Substitutions in an antibody Fv against a bacterial phage-related protein

The target is a phage-related protein from bacteria: MKIELKIIEYVADFLNDLPAELYARCVKKLKLFEEYGFFLTNTDLKKINKNLWELRTKNTRILMGKTGDTIWAVHAFYKKTNKTPKKEIDLAGKRLEKLKK

The starting Fv, numbered sequentially along each chain, is: VH: DVQLQESGPSLVKPSQTLSLTCSVTGDSIANNSWSWIRKFPGNRLEYMGYVDDEDDTNYNPSLKSRISITRDTSKNQYYLDLNSVTTEDTATYYCANDDLDYWGQGTLVTVSA VL: DIVLTQSPATLSVTPGNSVSLSCRASQSVLSLLHWYQQKSHESPRLLIKFASQLESGIPSRFSGSGSGTDFTLSINSVETEDFGMYFCQQSSNNQITFGGGTKLEIK

Every structure and change in binding described here comes from a computer model's assessment of the interface, not from measurement.

VH Asn31 rests against target Lys58, and VH Asp53 forms salt bridges with target Arg56, Arg61 and Lys79. Are VH N31Q and D53Y together predicted to make the Fv less effective at binding? Yes, far less effective, and the model cannot place it with confidence. Removing an acid from a basic cluster is a likely cause, though this pair cannot separate the substitutions.

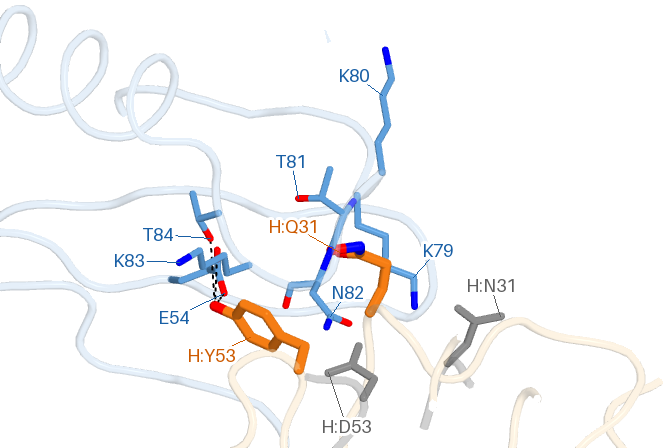
VH D53Y and N31Q near target Lys79, Asn82 and Lys83, with old side chains gray, new ones orange and target residues blue. Each close-up shows one of several predicted models, with close polar atoms joined by dashes; the text counts only contacts that most of the models share.

VH Tyr50 lies against target Thr43, and VL Leu32 against target Tyr36 and Phe39. Is VH Y50L with VL L32I an upgrade? No, it is a predicted sideways move, so the starting Fv remains the working design. Both new residues keep the same partners, suggesting that these sites tolerate some change in hydrophobic shape.

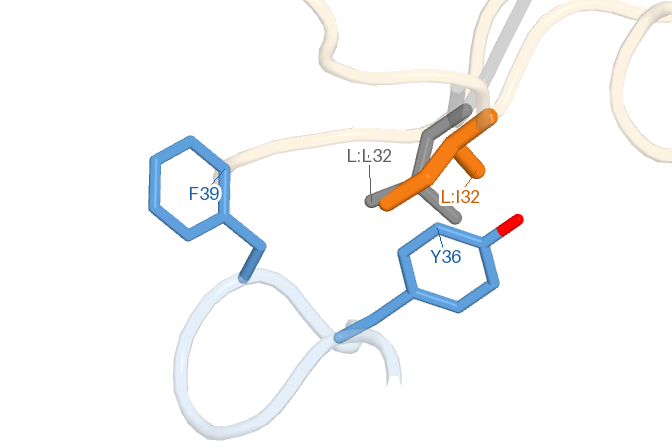
VL L32I beside target Tyr36 and Phe39.

VH Asp56 pairs with target Lys46 and Lys83, while VL Ser91 grazes target Phe39 and Thr41. Would VH D56Q with VL S91H make predicted binding worse or better? Far worse, with no reliable arrangement of the complex. The lost charge could be responsible, as could crowding by the larger histidine.

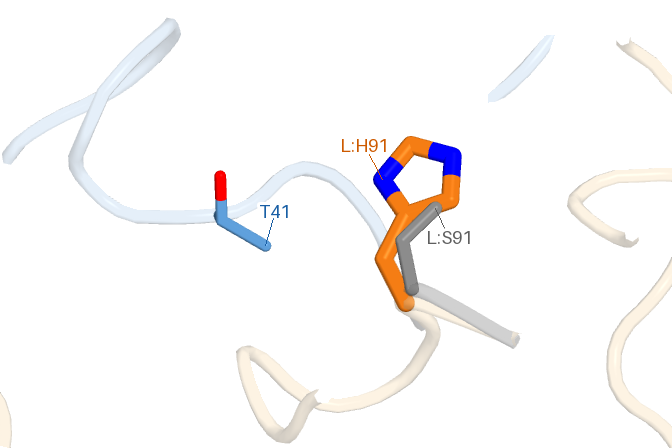
VL S91H near target Thr41, laid onto the earlier design's pose.

VH Asn31 touches target Lys58, whereas VH Asp101 has no stable partner on the target. Do VH N31D and D101E make the Fv less effective? No, it is predicted to bind about equally well, and neither is kept. Asp31 stays against Lys58 and adds a salt bridge to target Lys79, while Glu101 still finds no steady contact. An added bridge does not guarantee a better design.

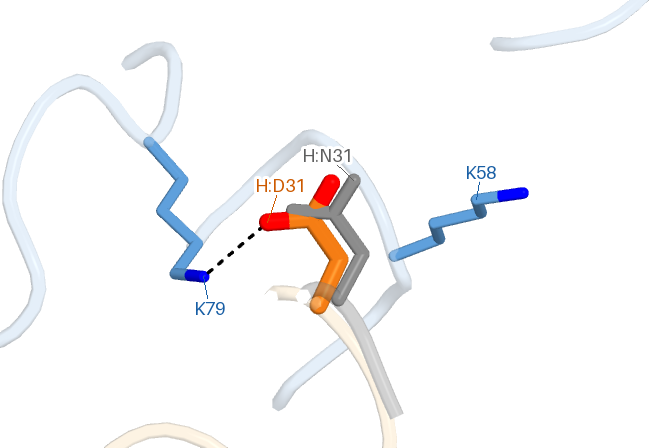
VH N31D with target Lys58 and Lys79.

VH Asp98 only brushes target Thr43. Is VH D98N, combined with the same VH N31D beside target Lys58, an upgrade? Yes, it is a predicted upgrade, and both enter the working design. Asp31 again bridges to target Lys79, and Asn98 settles against Thr43. Comparison with the previous variant suggests that a neutral amide suits this uncharged polar spot, although D98N is not tested alone.

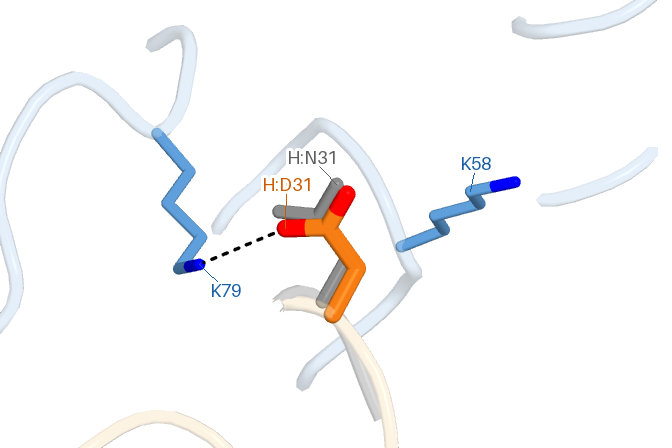
VH N31D in this variant, again with target Lys58 and Lys79.

VL Ser92 skims target Phe39, and VL Asn93 forms a backbone-to-backbone hydrogen bond with it. Would VL S92A and N93L make modelled binding worse or better? Better, and both are carried forward. Ala92 remains marginal, while Leu93 keeps the hydrogen bond and also presses against Phe39. Hydrophobic contact with the ring is a plausible source of the pair's gain.

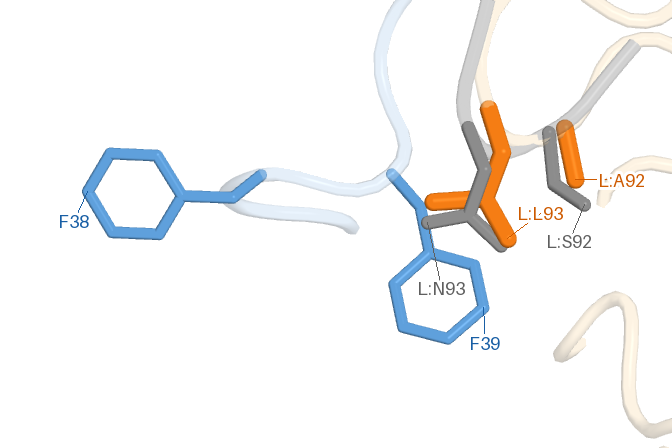
VL N93L and S92A beside target Phe38 and Phe39.

VL Leu30 contacts target Tyr36 and Phe39, and VL Phe50 contacts target Leu32 and Tyr36. Do VL L30S and F50W weaken predicted binding? Yes, greatly, and the model finds no convincing placement. Serine may leave this hydrophobic patch uncovered, or tryptophan may be too bulky for it.

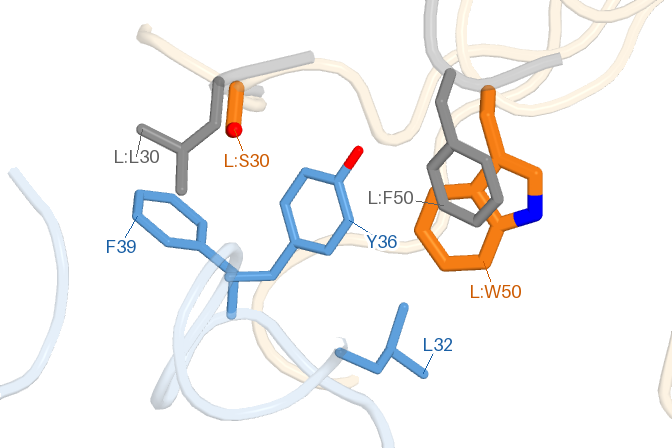
VL F50W and L30S with target Leu32, Tyr36 and Phe39.

VH Asp52 bridges to target Lys46, and VL Leu32 sits against target Tyr36 and Phe39. Is VH D52E with VL L32H an upgrade over the working design? No, it is a large predicted downgrade that leaves the Fv's position uncertain. A longer acid may misalign the bridge, and polar histidine may fit the aromatic patch less well than leucine or isoleucine.

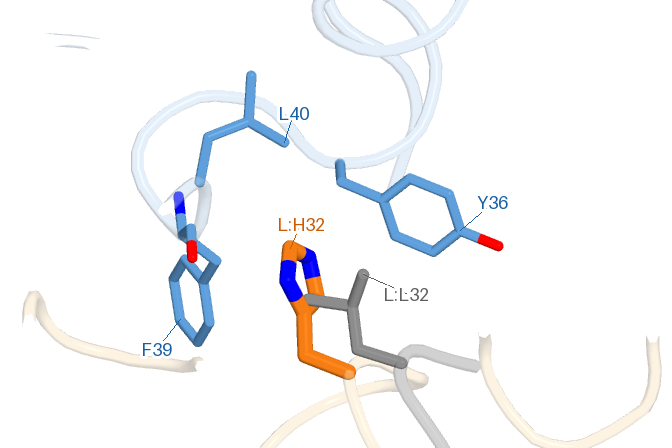
VL L32H near target Tyr36, Phe39 and Leu40.

VH Asp53 still pairs with target Arg56, Arg61 and Lys79. Would VH D53Y alone make expected binding worse or better? Far worse, with no trustworthy model of the complex. This substitution is damaging even without N31Q, probably because a bulky neutral ring cannot replace a compact acid among positive charges.

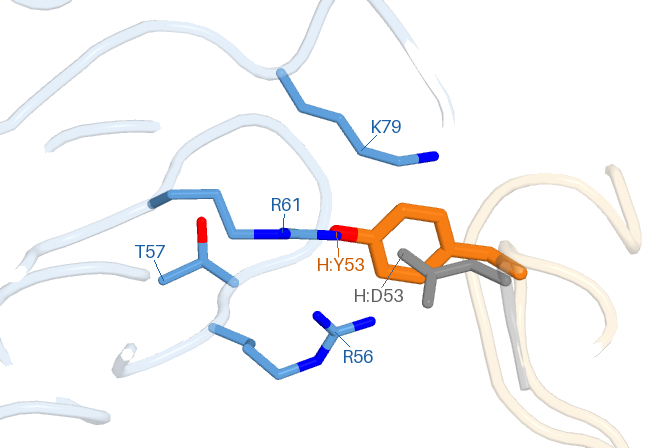
VH D53Y laid onto the earlier design's pose, near target Arg56, Arg61 and Lys79.

VH Glu54 bridges to target Lys46 and Arg56 and touches target Asn82, but lies near the like charge of target Glu54. VL Asn94 contacts target Thr41 and hydrogen bonds to target Asn42. Do VH E54D and VL N94G make the Fv less effective? Yes, it is predicted to bind less well. Asp54 keeps those bridges and adds one to target Arg61, yet the like charge remains close, and VH Asp31 and Asp53 lose their bridges to target Lys79. Gly94 gives up the bonds to Asn42. Either set of losses could outweigh the new bridge.

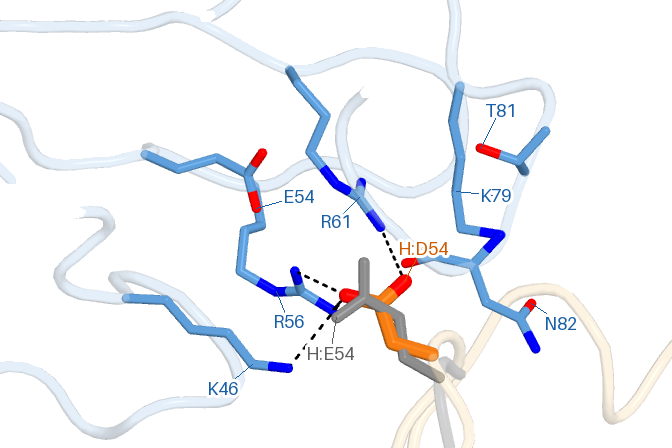
VH E54D among target Lys46, Glu54, Arg56, Arg61 and Lys79.

VL Ser31 leans on target Tyr36, and VL Ser91 scarcely reaches target Phe39 and Thr41. Is VL S31T with S91D an upgrade? Yes, the prediction improves, and both join the working design. Thr31 hydrogen bonds to Tyr36, Asp91 stays at the fringe, and VH Glu54 gains contact with target Lys83. The new hydrogen bond may help, but neither substitution can take sole credit.

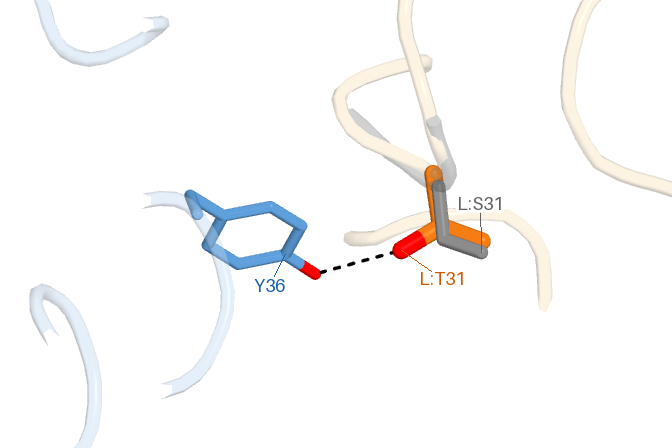
VL S31T beside target Tyr36.

VH Ser33 sits against target Thr43. Would VH S33R make computed binding worse or better? Worse. Arg33 hydrogen bonds to target Thr41 and Thr43, but VH Tyr50 and Asn98 lose contact with Thr43, and VH Asp27 loses its salt bridge to target Lys58. The long side chain seems to make its bonds at its neighbors' expense.

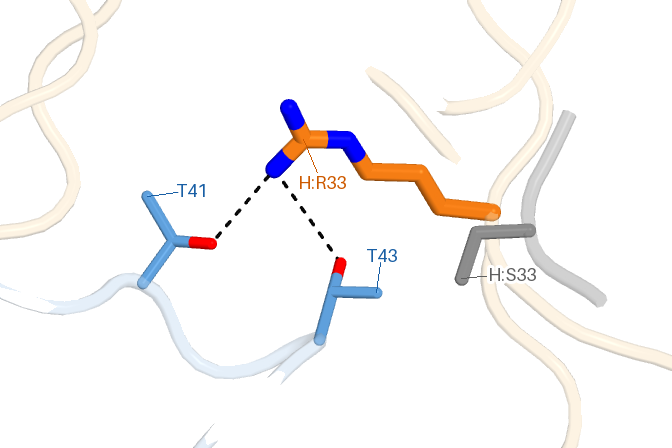
VH S33R with target Thr41 and Thr43.

VH Asp55 makes only glancing contact with target Asn82. Does VH D55T make the Fv less effective? Yes, predicted binding weakens. Thr55 has no lasting target contact, and VH Glu54 shifts its packing from target Lys83 to Arg56. These contacts do not readily explain the result, though losing negative charge near a basic surface may matter.

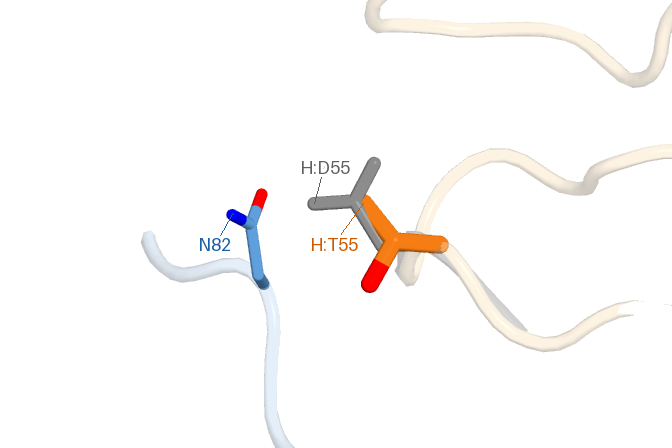
VH D55T near target Asn82.

VH Ser33 still rests on target Thr43. Is VH S33A an upgrade over the working design? Yes, it is a predicted upgrade, and it is kept. Ala33 holds the same contact, while VH Glu54 loses its packing against target Lys83, so the contacts offer no clear explanation. Perhaps alanine fits where arginine crowds, without the cost of burying serine's hydroxyl.

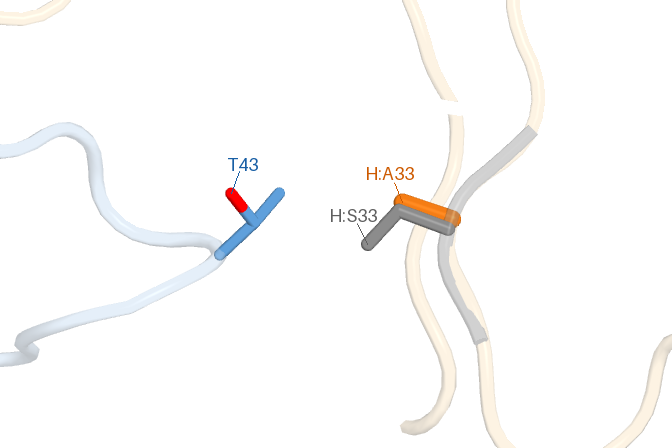
VH S33A beside target Thr43.

VL Leu93 lies against target Phe39 and shares a backbone hydrogen bond with it. Would VL L93A make predicted binding worse or better? Worse, so leucine stays. Ala93 keeps the bond but loses the packing, which supports the idea that leucine's side chain contributed to the earlier gain.

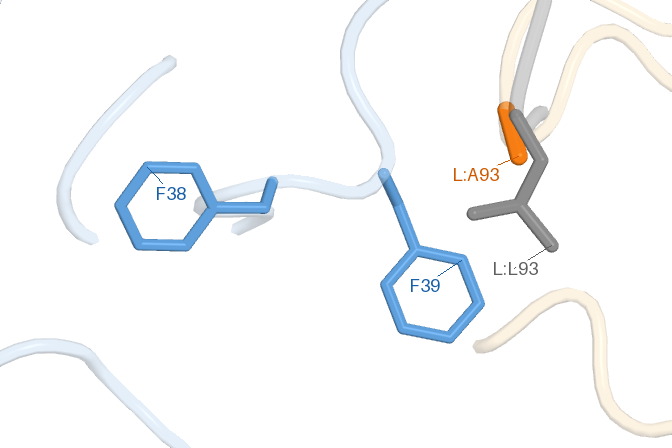
VL L93A beside target Phe38 and Phe39.

The best design carries VH N31D, S33A and D98N with VL S31T, S91D, S92A and N93L. Its interface is modelled with confidence, and it is predicted to bind far better than the starting Fv.

Its sequence is: VH: DVQLQESGPSLVKPSQTLSLTCSVTGDSIADNAWSWIRKFPGNRLEYMGYVDDEDDTNYNPSLKSRISITRDTSKNQYYLDLNSVTTEDTATYYCANNDLDYWGQGTLVTVSA VL: DIVLTQSPATLSVTPGNSVSLSCRASQSVLTLLHWYQQKSHESPRLLIKFASQLESGIPSRFSGSGSGTDFTLSINSVETEDFGMYFCQQDALNQITFGGGTKLEIK

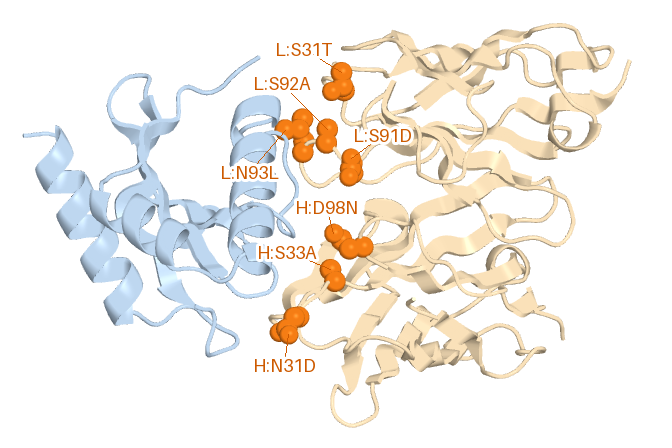
The whole final complex, with the target pale blue, the Fv pale orange and side chains that differ from the start as orange spheres.

Against this target, the predictions favor acids facing its basic Lys46, Arg56, Lys58, Arg61 and Lys79. VH Asp27, Asp31, Asp52, Asp53, Glu54 and Asp56 supply them, with the clearest evidence for Asp53, and even peripheral VH Asp55 is preferred to threonine. Around target Thr41, Asn42 and Thr43, they favor a small alanine at VH 33 and designs with hydrogen-bonding amides at VH 98 and VL 94.

On the patch formed by target Leu32, Tyr36 and Phe39, the favored design places hydrophobic VL Leu30, Leu32, Phe50 and Leu93, with VL Thr31 bonding to the tyrosine. The predictions argue against removing acids from the VH 52 to 56 loop, putting a long basic residue at VH 33 or shrinking VL Leu93. Paired substitutions suggest, less certainly, avoiding polar residues at VL 30 and 32, extra bulk at VL 50, histidine at VL 91, glycine at VL 94 and changes in acid length at VH 52 and 54.